Substitutions in a minibinder against a halobacterial nucleotidyl transferase domain

Target, a polymerase nucleotidyl transferase domain-containing protein from Halobacteria: MNVLGSNGLVVESLESNQRLVQINRDRLCVPDDPILRIPQPEYHRPVKAAVEELREKISDVVGVILYGSVARGEADRRSDIDLWVLTRSGRAEGQREANAVARDLEEVSFDGDRYAYDIDVEAVQAIPTYTEDIREIVVSGIPIYKTSDFETVENLLLEEGGNDE

Starting minibinder, 89 residues: HRRRRRRLLTARLAGKRYRIRLVQEGDRIIADVTVTDADGVERDYVFEFDRATMPGLFGADPARAVRRAALSAAVQEIFPDADFRAVVR

Predicted starting complex, target first:
């Protein structure tokens, strides 16, 4: 079975009672793009543009998560694109830059449509205080950009956040 | 310091061990945390939790405060240059 090309690999390894029928890892000759996880494709370009601007304008970005109705595939014309930005420092300055990015991008058309953005910036220092809120964003969202430190934060929050509340 | 209460507790988080001593003084909990990594190297941290900001940590059961202290130390391990005691808000 040769499916390693453009199709990726359909796994033939039908071990006696194990089925790895669809291993997207073999389609992973194609880079894994988190934008493609957004269920409604009209949001791909406006989200990508926002995250690129946020990474350029905000210093020391640790990660950016898309959450809310857009991340769940439940967005309609009234929905905001909800983005959460984790920074190492400069929360207030970062929030001001994020607000400017949102205002600028609301004037940009993507395939004939304009979009609204709701962007919240948080510094790493706030994680111990707002753990539950941050965990909910991490659990329910799509990380569009993340550093290795962000991956460690994700794992930390998921481990700590069992049902102990 | 008649109302201080000391508890020595342990936790695991993110593959490290945490020894945590909690001292409650009225509206404050002081958490002394020793983190031990896989090589046996220890690092010490001190955190302070305020009832006005985090009232849920001040119950009879120390478990929430222990988890929060371990989490605070774990985050400090990721971001050693951050001053979490001054800007937790």
């Amino acid at each position: 079975m040769n499916v390693l090309g453009s199709n990726g690999l359909v796994v033939e390894s039908l071990e006696s009672n194990q089925r790895l029928v669809q291993i997207n890892r073999d389609r992973l000759c194609v880079p894994d793009d988190p934008i493609l996880r957004i269920p409604q494709p009209e949001y791909h370009r406006p989200v990508k543009a926002a995250v690129e601007e946020l990474r350029e304008k905000i210093s020391d970005v640790v990660g950016v998560i898309l959450y809310g109705s857009v991340a769940r595939g439940e967005a309609d014309r009234r929905s905001d694109i909800d983005l959460w930005v984790l920074t190492r420092s400069g929360r207030a300055e970062g929030q001001r830059e994020a607000n400017a990015v949102a205002r600028d991008l609301e004037e940009v058309s993507f395939d004939g449509d304009r979009y609204a953005y709701d962007i919240d910036v948080e510094a790493v220092q706030a994680i111990p205080t707002y753990t539950e809120d941050i965990r909910e964003i991490v659990v329910s969202g799509i990380p569009i950009y993340k550093t290795s430190d962000f991956e460690t934060v994700e794992n930390l929050l998921l481990e700590e956040g069992g049902n102990d509340e | 310091h008649r109302r201080r209460r000391r508890r020595l507790l342990t936790a695991r988080l993110a593959g490290k061990r945490y020894r945590i001593r909690l001292v409650q003084e009225g509206d404050r909990i002081i958490a002394d945390v020793t983190v031990t990594d896989a090589d046996g190297v220890e690092r010490d941290y001190v955190f302070e939790f305020d009832r006005a900001t985090m009232p849920g940590l001040f119950g009879a059961d120390p478990a929430r405060a222990v988890r929060r202290a371990a989490l605070s130390a774990a985050v400090q391990e990721i971001f050693p240059d951050a001053d979490f005691r001054a800007v937790v808000r």

The site was a largely helical patch of the target, with the nonpolar Val124, Ile127, Pro128, Val153 and Leu156 bordered by the acidic Asp149, Glu159 and Glu160. The binder's first helix lay across it, presenting Arg68, Leu71, Ser72, Ala74, Val75 and Ile78. The following loop added Phe79, Ala82, Phe84 and Val87, while the binder's Leu13 and Ala14 met the edge around target Glu159.

All structures and outcomes here came from computation, with nothing measured in an assay. Each variant was built on and compared with the best design so far, called the template. Substitutions always refer to the binder.

As a variant of the starting template, p.Arg67Glu + p.Ala74Arg was predicted to be a weaker binder. Arg67 had only grazed target Glu160, and Glu67 made no lasting contact. Arg74 kept alanine's contact with target Leu156 and added a salt bridge to Glu159, but binder Leu13 lost its hold on Leu156, Glu159 and Glu160. The long arginine may have crowded out Leu13, and a glutamate near an acidic surface may also have hurt. The template was kept.

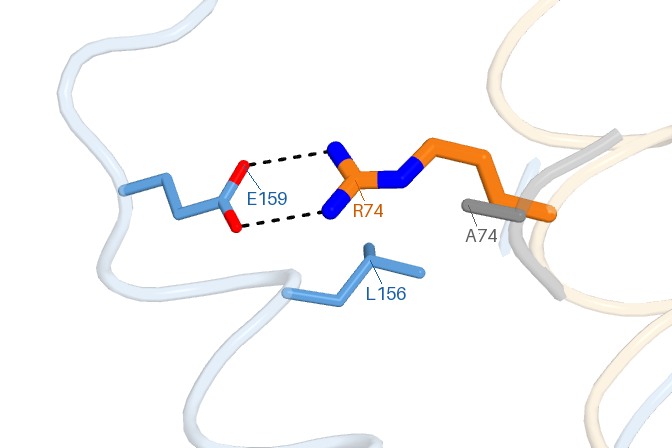
p.Ala74Arg beside target Leu156 and Glu159, with the old side chain gray, the new one orange and target residues blue. The close-ups each come from a single predicted structure, whose polar contacts are dashed; the text counts only contacts that most of the models share.

Against the target, p.Tyr18Phe + p.Val75Leu made for a much better binder in the prediction. Position 18, in the second strand, stayed out of the interface. In the helix, Val75 had rested on target Ile127, whereas the longer Leu75 also reached Pro128 and Leu156. Binder Met54 gained target Thr129 and binder Arg67 hydrogen bonded to the Glu160 backbone, although Ile78 lost target Val153 and Ala82 lost Gln125. Fuller coverage of the nonpolar patch seemed the likeliest explanation, though leucine was not tested alone. This variant became the template.

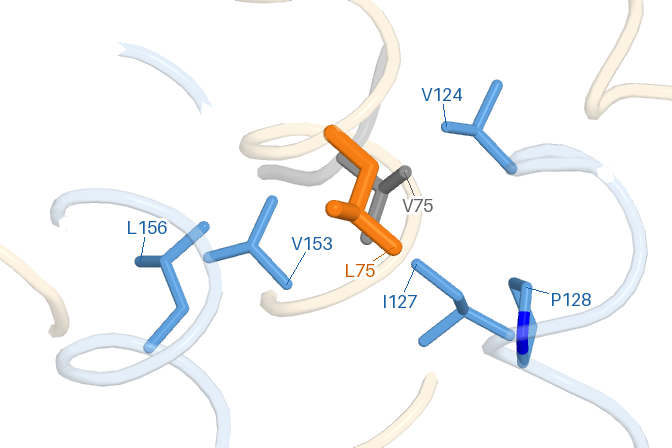
p.Val75Leu among target Val124, Ile127, Pro128, Val153 and Leu156.

With p.Ala14Asn + p.Ala74Phe, predicted target binding was diminished. The backbone hydrogen bond from loop residue 14 to target Glu159 disappeared, and Phe74 reached only Leu156, as alanine already had. Binder Arg67 lost its hydrogen bond to target Glu160, and Leu71 lost touch with the same residue. Added bulk at either position may have disturbed this edge of the site. Neither substitution was retained.

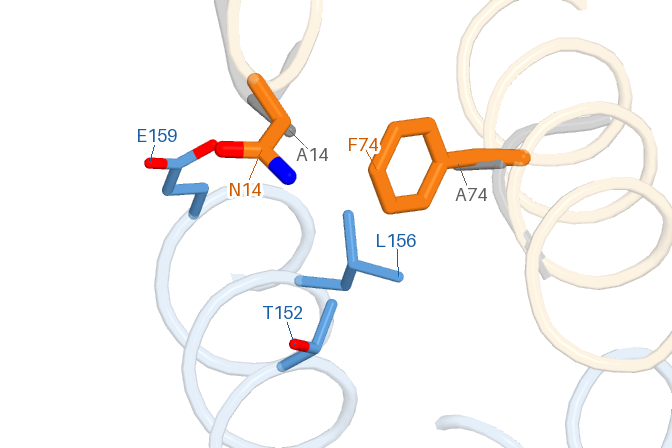
p.Ala14Asn and p.Ala74Phe near target Thr152, Leu156 and Glu159.

The p.Ala14Gly + p.Ser72Thr variant's modelled engagement with the target intensified. Gly14 preserved the backbone hydrogen bond to target Glu159, which needed no side chain. Ser72 had only brushed target Pro128 in the template, while Thr72, with its extra methyl group, sat against the ring. Binder Leu75 gave up target Leu156. A closer fit at the proline or a more pliable loop could have accounted for the gain. Both substitutions were carried into the new template.

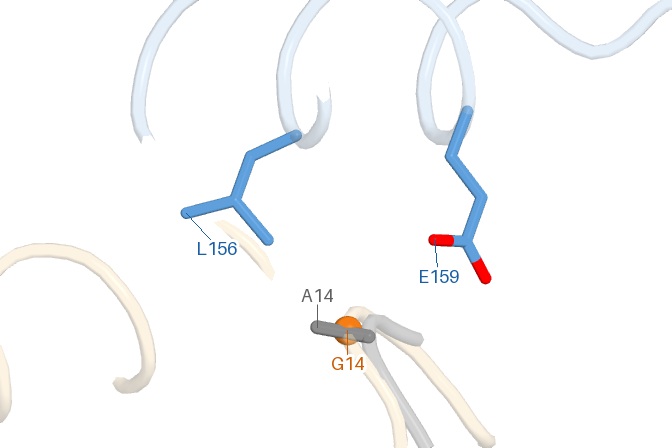
p.Ala14Gly beside target Leu156 and Glu159.

As a variant of this template, p.Met54Leu + p.Arg67Lys was computed to be a weaker binder. The shorter Leu54 no longer reached target Thr129. Lys67 still lay against target Glu160 but lacked arginine's hydrogen bond to its backbone. Binder Ala82 regained target Gln125, while Arg68 lost its contacts with Thr131 and its salt bridge to Glu132. Conserving charge and hydrophobicity was apparently not enough, and the template stood.

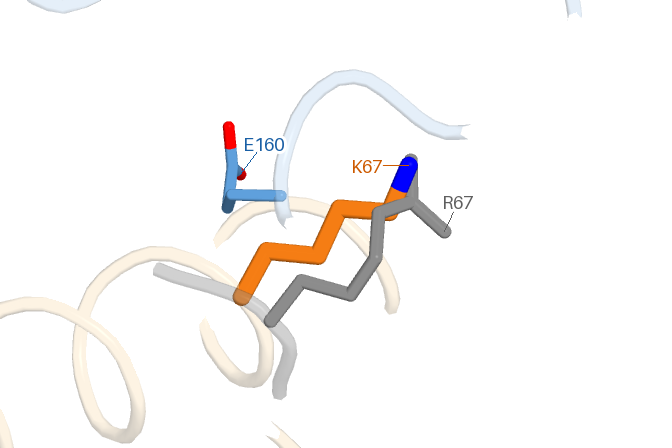
p.Arg67Lys beside target Glu160.

Against the target, p.Arg67Glu + p.Phe84Lys made for a far worse predicted binder. Glu67 exchanged the hydrogen bond to target Glu160 for a salt bridge to Arg135, at the price of sitting near the like charge of Glu132. Phe84 had covered target Val124, Gln125 and Pro128, and Lys84 held none of them. The binder moved on the target, with Leu71 gaining Pro128 but Leu13, Met54 and Arg68 all losing contacts. Both repulsion and the missing aromatic ring were plausible causes, and the variant was dropped.

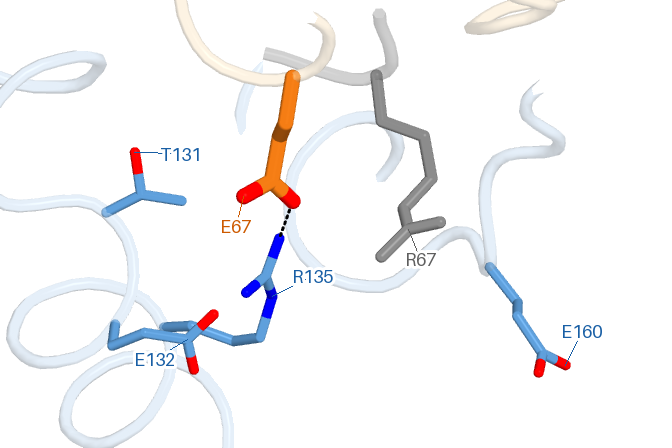
p.Arg67Glu with target Thr131, Glu132, Arg135 and Glu160.

With p.Ile30Val + p.Asp61Ser, predicted target binding was preserved. Residue 30, in the third strand, and residue 61, in a loop, made no sustained target contact before or after, which probably explained the lack of effect. The template was unchanged.

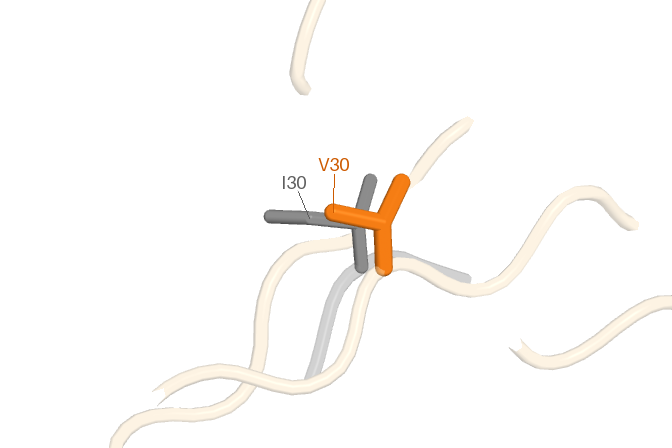
p.Ile30Val, with no target residue close enough to be drawn.

The p.Arg68Gln + p.Phe84Leu variant's computed engagement with the target faded sharply. Arg68 had lain against target Pro128 and Thr131, hydrogen bonded to Thr131 and the Pro128 backbone, and formed salt bridges with Glu132 and Glu160. Gln68 kept only the backbone bond. Leu84 touched target Gln125 but missed Val124 and Pro128. Binder Arg67 took up a salt bridge to Glu160, while Leu71 lost that residue. Either substitution could have driven the decline, and neither was kept.

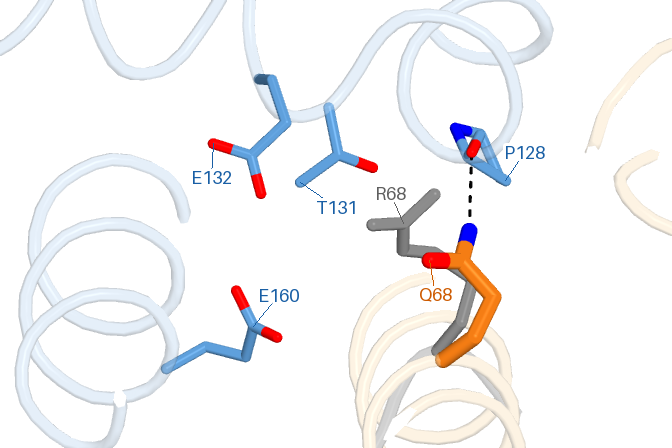
p.Arg68Gln with target Pro128, Thr131, Glu132 and Glu160.

As a variant of the template, p.Arg68Ser + p.Phe84Asn was predicted to be a much weaker binder. Ser68 was too short for arginine's polar network and merely skimmed target Pro128, while Asn84 retained only Gln125. Binder Met54 picked up Pro128, and Leu71 again lost Glu160. Small polar residues seemed to leave this side of the site poorly covered, but the two positions remained confounded. The template stayed.

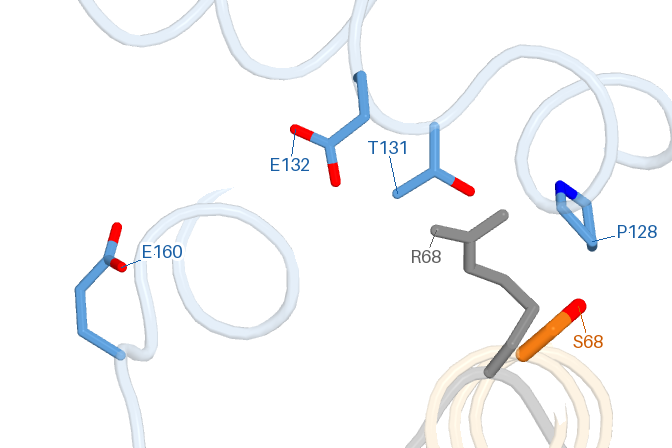
p.Arg68Ser with target Pro128, Thr131, Glu132 and Glu160.

Against the target, p.Leu71Lys + p.Leu75Phe made for a far worse binder in the model. Lys71 formed a salt bridge with target Glu160 but abandoned Leu156. Phe75 added target Val153 and Leu156 to leucine's Ile127 and Pro128, and binder Ile78 regained Val153. Around them, however, binder Leu13 and Arg67 lost packing against Glu160, and Met54 lost Thr129. The ring may have been too large, or the charge ill suited to the rim of a nonpolar patch. Both were discarded.

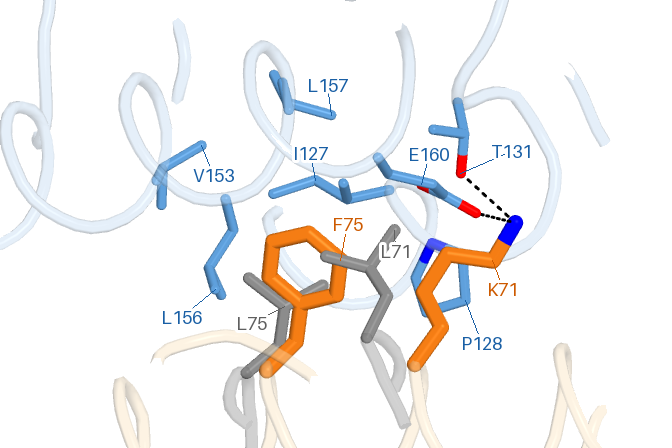
p.Leu71Lys and p.Leu75Phe among target Ile127, Pro128, Thr131, Val153, Leu156 and Glu160.

With p.Arg64Gln + p.Ala82Val, modelled target binding was essentially preserved. Arg64, in the helix, had been in slight contact with target Glu160, and Gln64 instead hydrogen bonded to Glu132. In the loop, Val82 firmed up alanine's glancing contacts with target Val124 and Gln125. These additions brought no evident net benefit, perhaps because they were peripheral, and the template was not replaced.

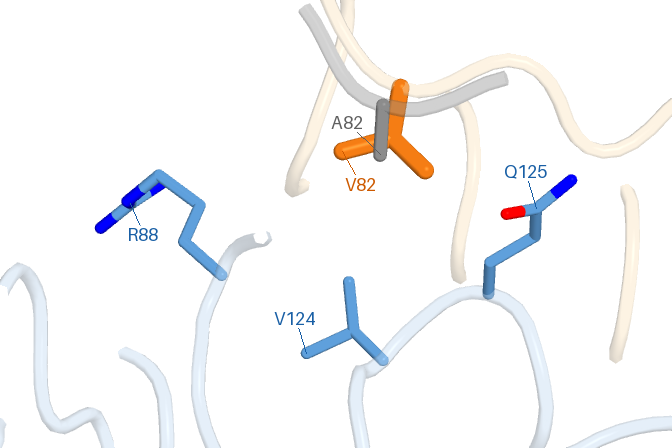
p.Ala82Val beside target Arg88, Val124 and Gln125.

The p.Thr53Asn + p.Leu75Arg variant's predicted engagement with the target fell steeply. No reliable bound arrangement emerged, so new contacts could not be assigned. Thr53 had only skirted target Thr129, whereas Leu75 had sat centrally on Ile127 and Pro128. The cost of burying a charge there was therefore the likelier cause. The template was retained.

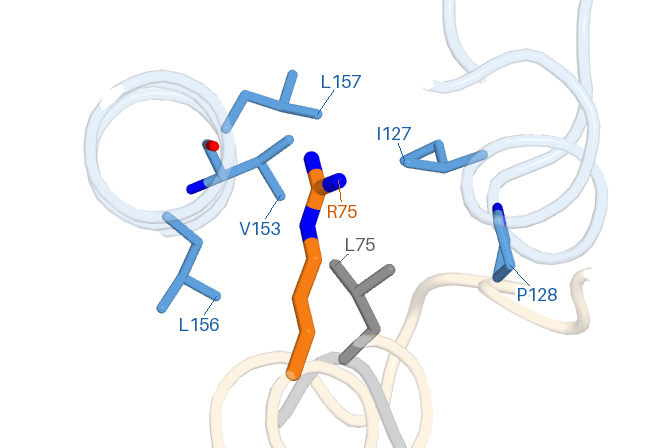
p.Leu75Arg laid onto the template's pose, among target Ile127, Pro128, Val153, Leu156 and Leu157.

As a variant of the template, p.Leu13Val + p.Phe79Leu was expected to be a much weaker binder. Val13, in the first strand, kept target Leu156 but fell short of Glu159 and Glu160. Phe79 had spanned target Val62, Arg88, Val124, Asp149 and Val153, of which Leu79 reached only Arg88 and Val124. Binder Ala82 regained Gln125. Both replacements were still hydrophobic, suggesting that size and shape mattered at one or both positions. Neither was adopted.

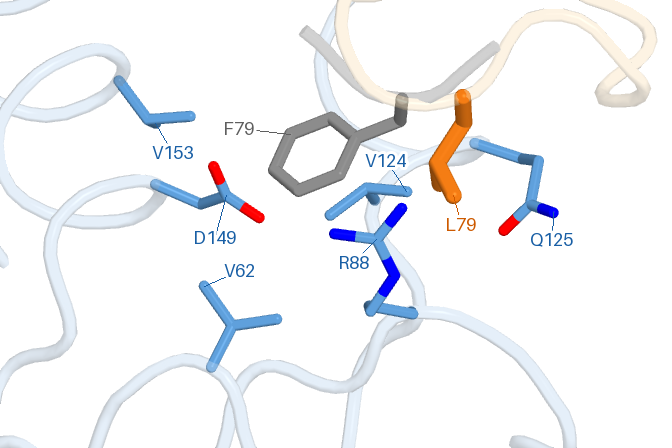
p.Phe79Leu among target Val62, Arg88, Val124, Gln125, Asp149 and Val153.

Against the target, p.Arg68Met + p.Ile78Leu made for a virtually unchanged binder in the prediction. Met68 stayed against target Pro128 but lost all of arginine's hydrogen bonds and salt bridges, while Leu78 matched isoleucine's contacts with Asp149 and Thr152. Binder Met54 gained Pro128, and Arg67 formed a salt bridge with Glu160. The Arg68 network thus appeared replaceable, which shifted suspicion for the earlier paired losses toward Phe84, although methionine may simply have covered the proline better than glutamine or serine. The template remained.

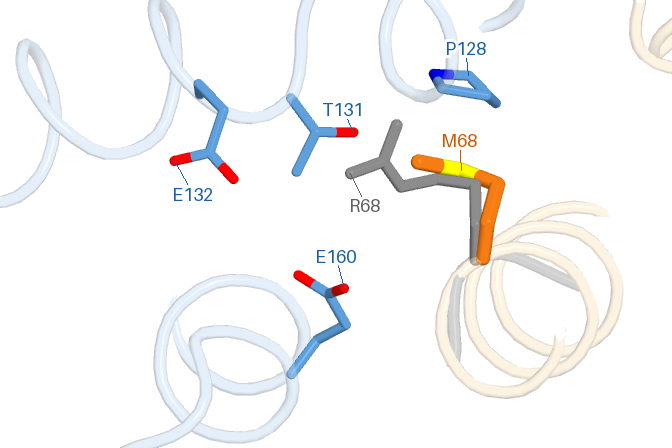
p.Arg68Met with target Pro128, Thr131, Glu132 and Glu160.

With p.Leu13Asn + p.Ile78Asp, computed target binding was greatly diminished. Asn13 kept none of leucine's contacts with target Leu156, Glu159 and Glu160. Asp78 hydrogen bonded to target Thr152 but left Asp149, whose charge it shared. The binder settled differently, with Leu75 regaining Leu156, Gly14 losing its bond to Glu159, and Leu71 losing Thr131 and Glu160. The new hydrogen bond was probably a poor exchange for nonpolar packing, and the variant was set aside.

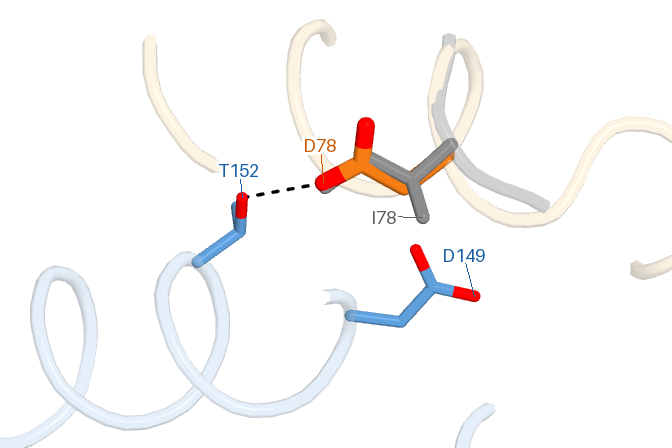
p.Ile78Asp beside target Asp149 and Thr152, with the old binder laid onto the new pose.

The p.Leu75Val + p.Phe84Met variant's modelled engagement with the target faded markedly. Val75 kept target Ile127 and Pro128 and added Val124, while Met84 kept Gln125 and Pro128 but lost Val124. Binder Leu71 and Ile78 gained Pro128 and Val153, respectively. Met54 lost Thr129, and Arg68 traded its hydrogen bonds to Pro128 and Thr131 for one to Thr129. The contacts alone did not explain so large a drop, though it agreed with earlier signs favoring Leu75 and Phe84. The template was kept.

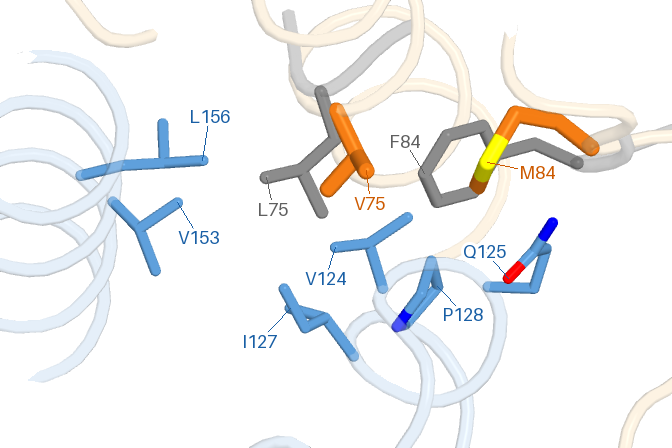
p.Leu75Val and p.Phe84Met among target Val124, Gln125, Ile127, Pro128, Val153 and Leu156.

As a variant of the template, p.Ala74Arg + p.Phe84Leu was predicted to be a far weaker binder. Arg74 touched target Leu156, as alanine had, this time with no salt bridge. Leu84 held Gln125 and Pro128 but missed Val124, and binder Met54 lost Thr129. Every replacement of Phe84 had lost Val124, suggesting that the broad ring fitted there in a way the others could not. The variant was not carried forward.

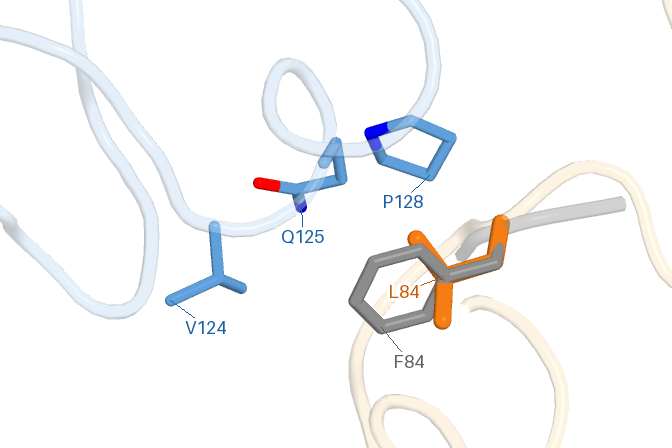
p.Phe84Leu beside target Val124, Gln125 and Pro128.

The best design overall was p.Ala14Gly + p.Tyr18Phe + p.Ser72Thr + p.Val75Leu, predicted to bind far better than the start and with a confidently modelled interface.

Final sequence: HRRRRRRLLTARLGGKRFRIRLVQEGDRIIADVTVTDADGVERDYVFEFDRATMPGLFGADPARAVRRAALTAALQEIFPDADFRAVVR

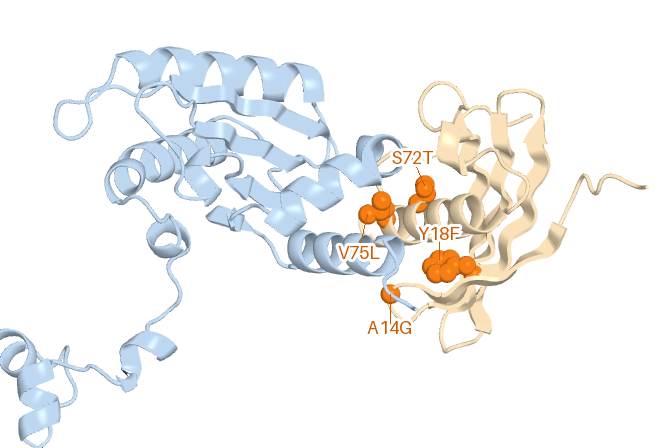
The whole final complex, with the target pale blue, the binder pale orange and side chains differing from the start as orange spheres.

Because substitutions came in pairs, preferences at single positions remained inferences. The predictions favored a well-fitted nonpolar core on the binder: leucine at 75 over target Ile127 and Pro128, phenylalanine at 79 against Val62, Val124 and Val153, and phenylalanine at 84 across Val124, Gln125 and Pro128. Around it they favored leucine at 13 and 71 against target Leu156 and Glu160, threonine at 72 on Pro128, and isoleucine or leucine at 78 by Thr152. Small residues suited 74 and 14, the latter bonding to target Glu159 through its backbone. At the acidic rim, arginine was preferred at 67, while 68 accepted arginine or methionine. The predictions argued against charge at 71, 75, 78 or 84, glutamate at 67, bulk at 74, shrinking Leu13 or either interface phenylalanine, and giving up nonpolar packing for a new salt bridge or hydrogen bond.